# Reshaping a nanobody against a bacterial damage-inducible protein

The target is a bacterial damage-inducible protein, or possibly one domain of it: MYIIQTTHQFEKDYKRIQKSGQKNMQKIKTIMQRLADAEALEAKHKDHKLISNYTGHRECHIEPDWLLIYKIDGRHIIFVRTGSHSELFC

The starting binder is a nanobody, numbered sequentially along its chain: QLQLVESGGGLVQAGGSLRLSCTASGSSNTMGWFRQGPGKEREFVAVIFERLDFTYYVDSVKGRFTISRDNAKNTLYLQMNSLKSEDTAVYYCAAVPPGGLDFAYWGKGTRVTVSS

Co-folded model of the target and the binder:
Amino acid sequence: MYIIQTTHQFEKDYKRIQKSGQKNMQKIKTIMQRLADAEALEAKHKDHKLISNYTGHRECHIEPDWLLIYKIDGRHIIFVRTGSHSELFC
Amino acid sequence: QLQLVESGGGLVQAGGSLRLSCTASGSSNTMGWFRQGPGKEREFVAVIFERLDFTYYVDSVKGRFTISRDNAKNTLYLQMNSLKSEDTAVYYCAAVPPGGLDFAYWGKGTRVTVSS
Repeated sequence: MYIIQTTHQFEKDYKRIQKSGQKNMQKIKTIMQRLADAEALEAKHKDHKLISNYTGHRECHIEPDWLLIYKIDGRHIIFVRTGSHSELFC
Repeated sequence: QLQLVESGGGLVQAGGSLRLSCTASGSSNTMGWFRQGPGKEREFVAVIFERLDFTYYVDSVKGRFTISRDNAKNTLYLQMNSLKSEDTAVYYCAAVPPGGLDFAYWGKGTRVTVSS
């Protein structure tokens, strides 16, 4: 079980998606809770390590084009970014 | 500097309830409760991310404890129901500074004793 932290950019990403009205925010809350509990995610969420610019980070899919980027730092889990592939990587 | 002052601790029988309060001298988006039982390390209890409307609890208190915040009073609450002897601890309020990632601001704590 990890202590949850968020970045300022994650909070901005979250609020943007929330304000869009296009996404069910309970989905991201559920995934965040499960990750903080150190639970294995189901295969459909495709949780994996990132490399290159995001070395030390992990990514999972809330939906096919709704990503959550996070990292584990000791006893903390830090939610870093969320959004579409194009929003996060372009 | 953010100052945090806890109150509401006391002696309560198992099965009872207590409400802890934490008054902050300024605003913080992320606040939480930690506790330290006798002879144990300090452990996480609950956190609230105000701007996200998101709360998270350690498994041992889920369904029994509720974290909440009154922004007008800059006050964080922990409603503790169905108390057990293992909930006996000093409870600390903590906050993350603006732009920070870690809980850097801490209160002095309030003692909760749950008698059987």

All structures and binding changes here are computed predictions, and none has been measured.

## Mutant 1: binder Leu52

Would tryptophan in place of Leu52 change how the starting design binds? Yes, it is predicted to bind far more weakly.

Leucine rests against the target's helical Glu11 and Tyr14 and makes a backbone hydrogen bond to Tyr14. With tryptophan, no reliable bound arrangement emerges, perhaps because the double ring is too bulky. The starting design remains the current lead.

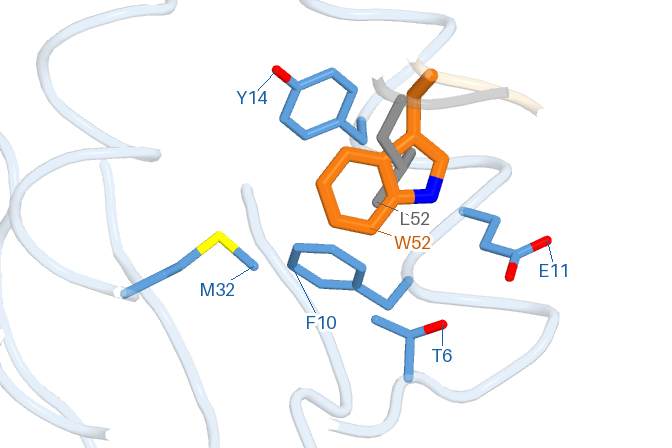
Leu52 (gray) and its tryptophan replacement (orange), with target Thr6, Phe10, Glu11, Tyr14 and Met32 (blue). Only one of the repeated predictions is pictured each time, with dashes for its possible hydrogen bonds; only those that persist from model to model count as bonds in the text.

## Mutant 2: binder Leu101

If built, would a mutant with isoleucine in place of Leu101 beat the current lead? Probably not; they are predicted to be even.

Both residues make a backbone hydrogen bond to target Gln5, an interaction that need not depend on side-chain branching. Isoleucine also leans against Gln5, to no evident benefit, so leucine stays.

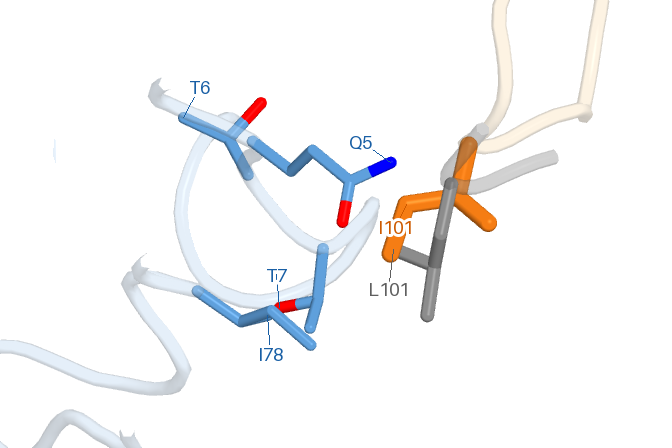
Isoleucine in place of Leu101, with target Gln5, Thr6, Thr7 and Ile78.

## Mutant 3: binder Phe54

Is binding tighter or looser with tyrosine in place of Phe54? Looser, according to the prediction.

Phenylalanine nestles among target Ile4, Lys29, Met32 and Gln33, between a strand and a helix. The mutant cannot be placed on the target with confidence, so a poor fit for the added hydroxyl is only an inference. Phenylalanine stays.

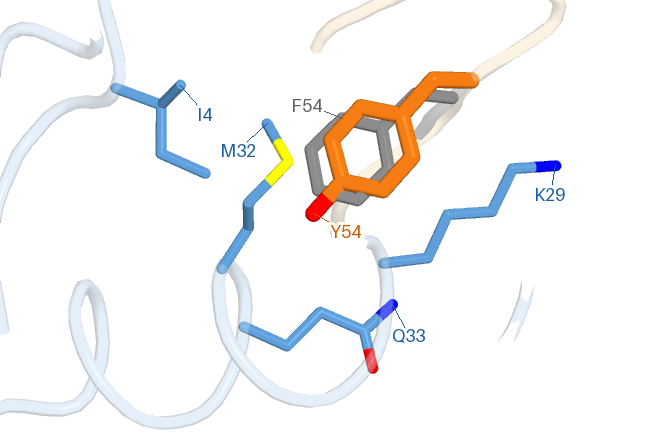
Tyrosine in place of Phe54, with target Ile4, Lys29, Met32 and Gln33.

## Mutant 4: binder Val96

True or false: tyrosine in place of Val96 leaves binding about equal to the current lead's? False; the mutant is predicted to bind better.

Valine has no lasting contact with the target, whereas tyrosine hydrogen-bonds to the backbone of target Ile4. Its greater length and polar tip probably let it reach a strand that valine cannot. Tyr96 is carried forward.

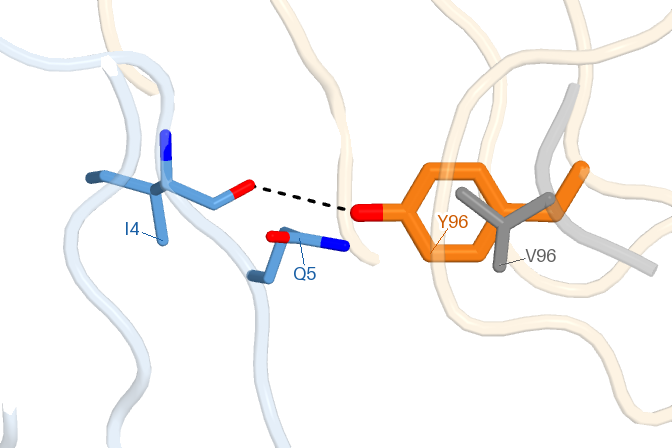
Tyrosine in place of Val96, with target Ile4 and Gln5.

## Mutant 5: binder Phe54

How would binding shift with methionine in place of Phe54? It is expected to weaken.

Methionine still touches target Lys29 and Met32 but gives up Ile4 and Gln33. Although both side chains are hydrophobic, a slender, flexible one seems to fill this space less well than a flat ring. The current lead stands.

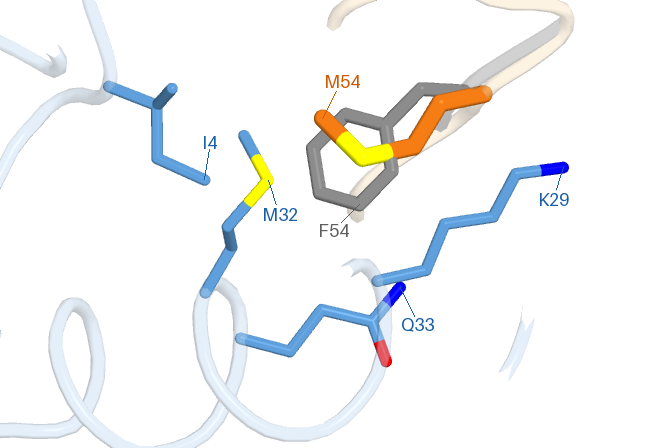
Methionine in place of Phe54, with target Ile4, Lys29, Met32 and Gln33.

## Mutant 6: binder Phe49

Would leucine in place of Phe49 make the nanobody bind any differently? No, predicted binding is essentially unchanged.

Leucine covers target Ile4 and Thr6 as phenylalanine does, and binder Leu52 picks up a contact with target Phe10. An aromatic ring therefore appears optional here, but with nothing gained, Phe49 is kept.

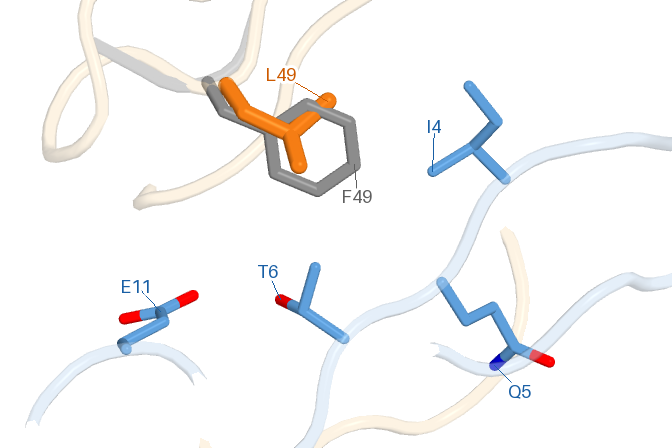
Leucine in place of Phe49, with target Ile4, Gln5, Thr6 and Glu11.

## Mutant 7: binder Phe49

Would a mutant with serine in place of Phe49 outdo the current lead? Probably not; it is predicted to fall far short.

Phenylalanine lies against target Ile4 and Thr6, while the serine mutant finds no dependable binding position. Serine is probably too small and polar to cover this stretch of strand, and it is dropped.

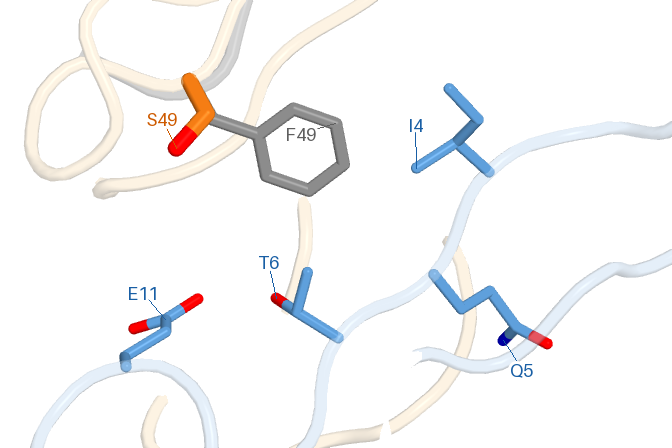
Serine in place of Phe49, with target Ile4, Gln5, Thr6 and Glu11.

## Mutant 8: binder Tyr56

Does histidine in place of Tyr56 tighten or loosen binding? It tightens the modelled binding.

Histidine keeps tyrosine's contacts with target Met1, Ile4, Gln33 and Ala36. It also hydrogen-bonds to target Asp37, but no longer presses against it. The smaller ring may offer that acid a partner with less crowding. His56 joins Tyr96 in the current lead.

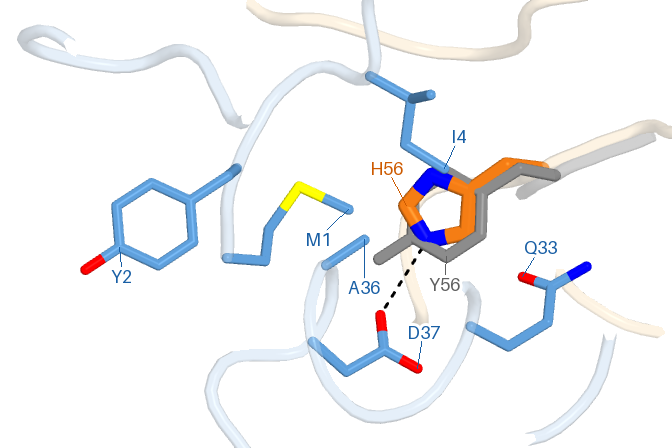
Histidine in place of Tyr56, with target Met1, Tyr2, Ile4, Gln33, Ala36 and Asp37.

## Mutant 9: binder Phe49

With His56 present, is it true that serine in place of Phe49 leaves binding about the same? No, the mutant is predicted to bind far worse.

Serine loses the packing against target Ile4 and Thr6 and forms nothing stable instead. Binder His56 also slips off target Met1. This supports the idea that position 49 needs some hydrophobic bulk, and Phe49 stays.

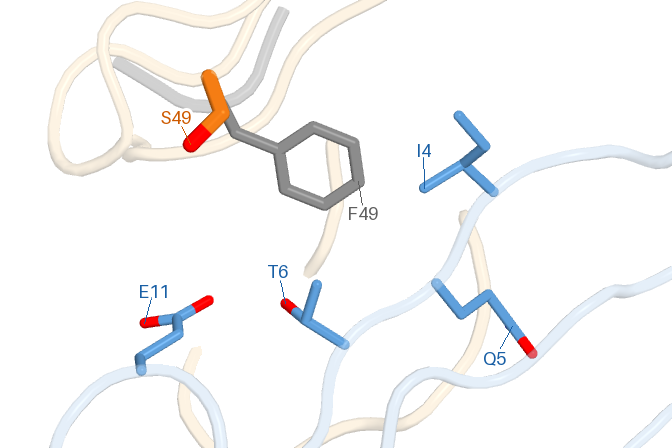
Serine in place of Phe49, with target Ile4, Gln5, Thr6 and Glu11.

## Mutant 10: binder Asp102

What would arginine in place of Asp102 do to binding? The prediction shows no real shift.

Aspartate's hydrogen bond to target His76 goes, and arginine only grazes target Gln5. Elsewhere, binder Glu41 gains a salt bridge with target Arg75. The loss and gain may cancel, and Asp102 is retained.

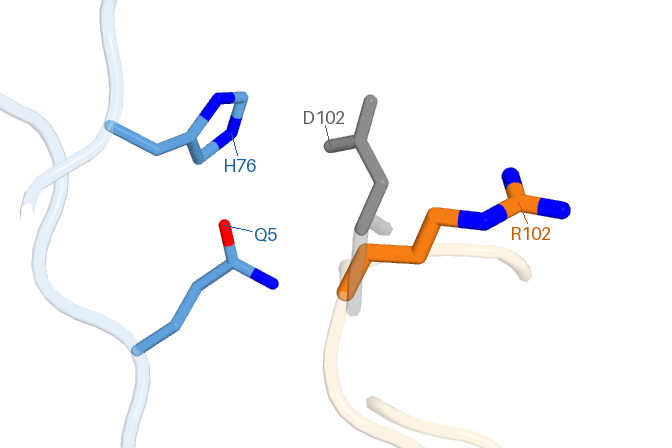
Arginine in place of Asp102, with target Gln5 and His76.

## Mutant 11: binder Tyr96

Would proline in place of Tyr96 alter binding? Yes, the mutant is expected to bind more weakly.

Proline loses both the hydrogen bond to the backbone of target Ile4 and the contact with Gln5, probably for lack of reach and a hydroxyl. Binder Phe34 also leaves target Ile3. Binder Leu101 settles against target Gln5, and binder Asp102 moves its hydrogen bond from target His76 to Gln5, apparently without compensating. Tyr96 stays.

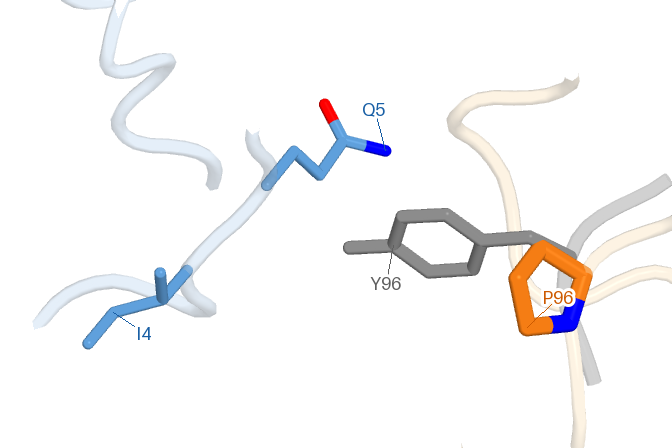
Proline in place of Tyr96, with target Ile4 and Gln5.

## Mutant 12: binder Gly99

If made, would a mutant with aspartate in place of Gly99 beat the current lead? Most likely yes, as its computed binding is stronger.

Glycine has no persistent target contact, while aspartate makes a backbone hydrogen bond to target His8. Because the bond uses the backbone, the benefit may come from shaping a flexible loop. Meanwhile, binder Phe34 and His56 lose touch with target Ile3 and Met1 respectively, and binder Tyr96 loses its bond to target Ile4. Asp99 enters the current lead.

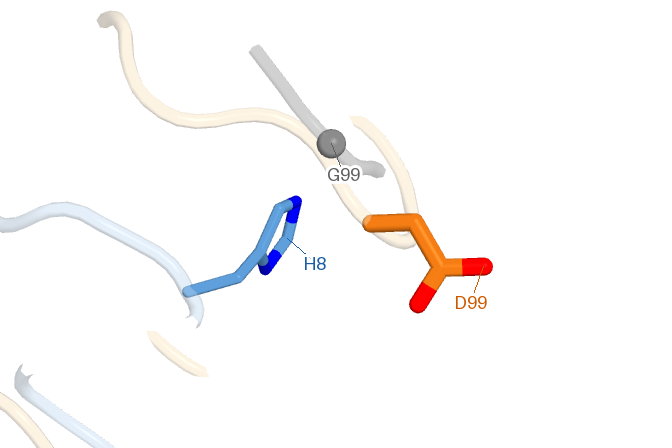
Aspartate in place of Gly99 beside target His8, with the old binder laid onto the new pose.

## Mutant 13: binder Pro97

Tighter or looser binding with aspartate in place of Pro97? Looser, in the prediction.

Neither residue holds a contact with the target, yet binder Asp99 loses its backbone bond to target His8. Proline's rigid ring may help set the loop's shape, and another acid near Asp99 could disturb it. Pro97 is kept.

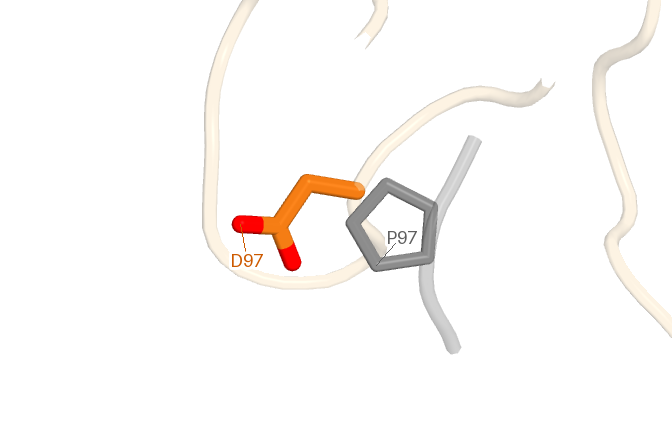
Aspartate in place of Pro97, with no target residue close enough to draw.

## Mutant 14: binder Thr30

True or false: a mutant with valine in place of Thr30 binds about as well as the current lead? True, they are predicted to be about equal.

Neither side chain engages the target consistently. Binder Asn29 gains a hydrogen bond to target Glu11 while binder Asp99 loses its bond to target His8, possibly an even trade. Thr30 stays.

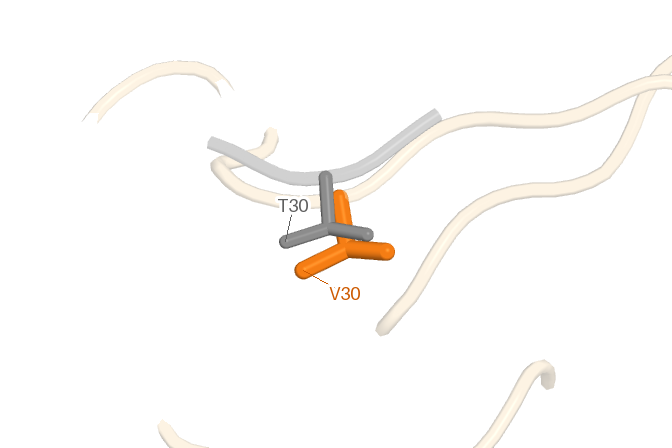
Valine in place of Thr30, with no target residue close enough to draw.

## Mutant 15: binder Phe103

How would binding respond to tryptophan in place of Phe103? It is predicted to weaken sharply.

In the current lead, phenylalanine has no stable target contact, and tryptophan merely brushes target Ile3 and Ile4. These contacts do not explain so large a loss, though the bigger ring might distort the binder's own loop. The replacement is discarded.

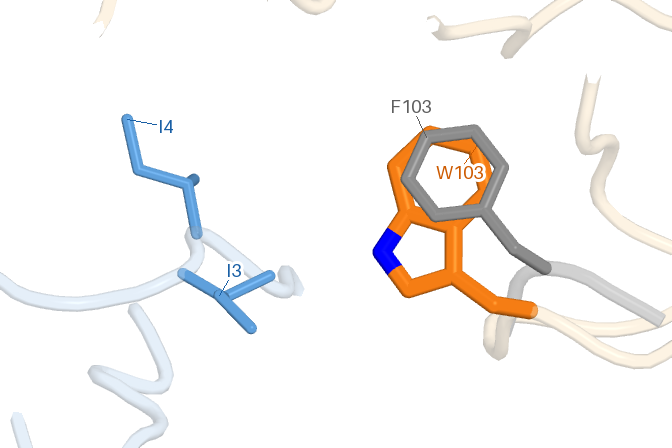
Tryptophan in place of Phe103, with target Ile3 and Ile4.

## Mutant 16: binder Phe49

Would tryptophan in place of Phe49 make any difference to binding? Yes, modelled binding is far weaker.

Either ring rests on target Ile4, but with tryptophan, binder His56 loses its hydrogen bond to target Asp37. Together with the leucine and serine results, this suggests a size window, with enough bulk to cover the strand but not enough to displace neighbors. Phe49 remains.

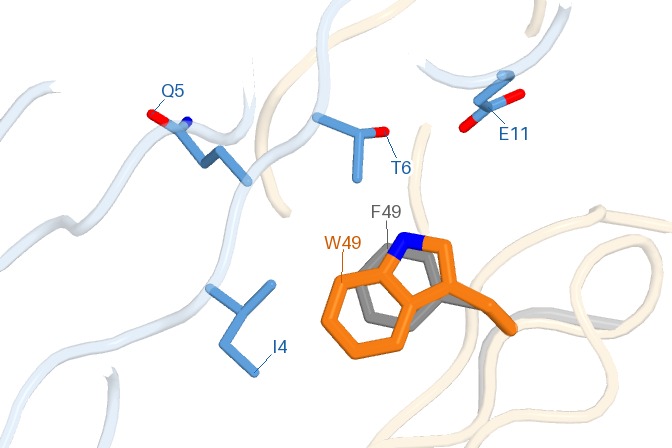
Tryptophan in place of Phe49, with target Ile4, Gln5, Thr6 and Glu11.

## Mutant 17: binder Phe54

With His56, Tyr96 and Asp99 present, would tyrosine in place of Phe54 beat the current lead? Probably not; its predicted binding falls far short.

Tyrosine keeps the contacts with target Ile4, Lys29 and Met32 but trades packing against Gln33 for a hydrogen bond to its backbone. Binder Thr55 loses its own backbone bond to Gln33, while binder Asn29 gains a bond to target Glu11. The hydroxyl may unsettle a snug fit, and Phe54 stays.

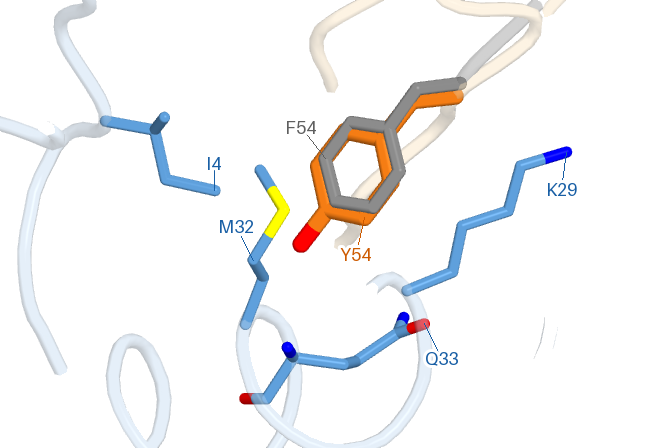
Tyrosine in place of Phe54, with target Ile4, Lys29, Met32 and Gln33.

## Mutant 18: binder Leu52

Does phenylalanine in place of Leu52 give tighter or looser binding? Much looser binding is predicted.

The ring touches target Thr6, Phe10 and Glu11 as well as Tyr14, but leucine's backbone bond to Tyr14 disappears. Binder Arg51 also loses its backbone bond to target Lys15, and their positive charges now sit close together. As with tryptophan, extra bulk probably pushes the loop out of position. Leu52 is kept.

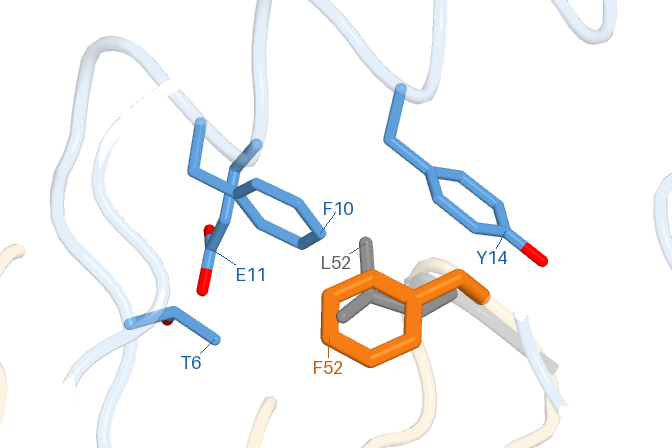
Phenylalanine in place of Leu52, with target Thr6, Phe10, Glu11 and Tyr14.

## Mutant 19: binder Asp99

Is it true that glutamate in place of Asp99 leaves binding about equal? No, the mutant is predicted to bind worse.

Glutamate only skims target His8 and lacks aspartate's backbone bond to it, although binder Tyr96 regains its bond to the backbone of target Ile4. Since the charge is unchanged, side-chain length and loop geometry probably matter here. Asp99 stays.

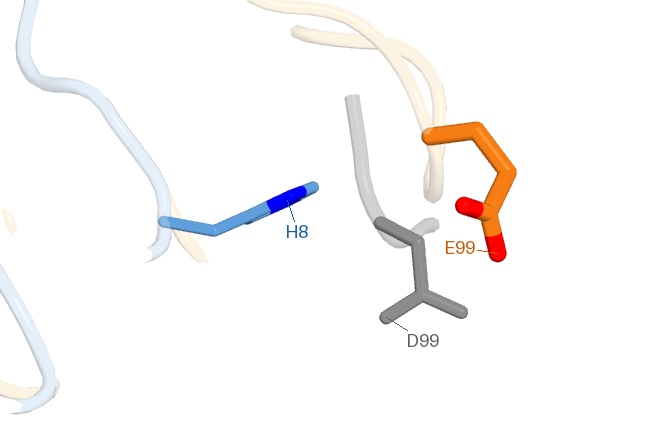
Glutamate in place of Asp99, with target His8.

## What this target wants from a binder

The best design carries histidine in place of Tyr56, tyrosine in place of Val96 and aspartate in place of Gly99. It is predicted to bind far better than the starting design, with moderate confidence in the modelled interface.

Its sequence is: QLQLVESGGGLVQAGGSLRLSCTASGSSNTMGWFRQGPGKEREFVAVIFERLDFTHYVDSVKGRFTISRDNAKNTLYLQMNSLKSEDTAVYYCAAYPPDGLDFAYWGKGTRVTVSS

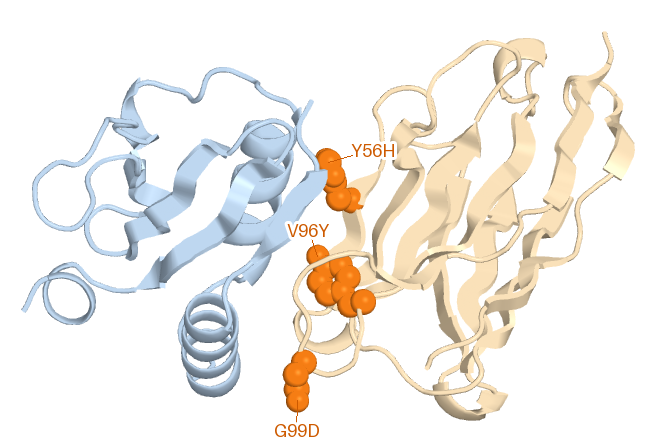
The final complex, with the target pale blue, the binder pale orange and the replaced side chains as orange spheres.

The predictions favor an interface built on binder positions 49 to 56. Position 49 needs a medium-sized hydrophobic side chain, phenylalanine or leucine, over target Ile4. Leucine suits position 52 against target Tyr14, and phenylalanine suits position 54 among target Ile4, Lys29, Met32 and Gln33. At position 56, histidine is preferred to tyrosine as a partner for target Asp37.

Around this core, binder Arg51, Asp53 and Lys62 form modelled salt bridges with target Glu11, Lys29 and Asp37 respectively, though no mutant replaces them. In the binder loop that approaches target His8, the predictions favor Tyr96, Pro97 and Asp99, even though Tyr96 and Pro97 lack steady target contacts in the final design. Binder positions 30, 101 and 102 each tolerate the one replacement tried.

The predictions argue against aromatic rings at binder position 52, serine or tryptophan at 49, tyrosine or methionine at 54, glutamate at 99 and tryptophan at 103. Overall, they favor side chains sized to pack against the target while leaving the core's hydrogen bonds intact.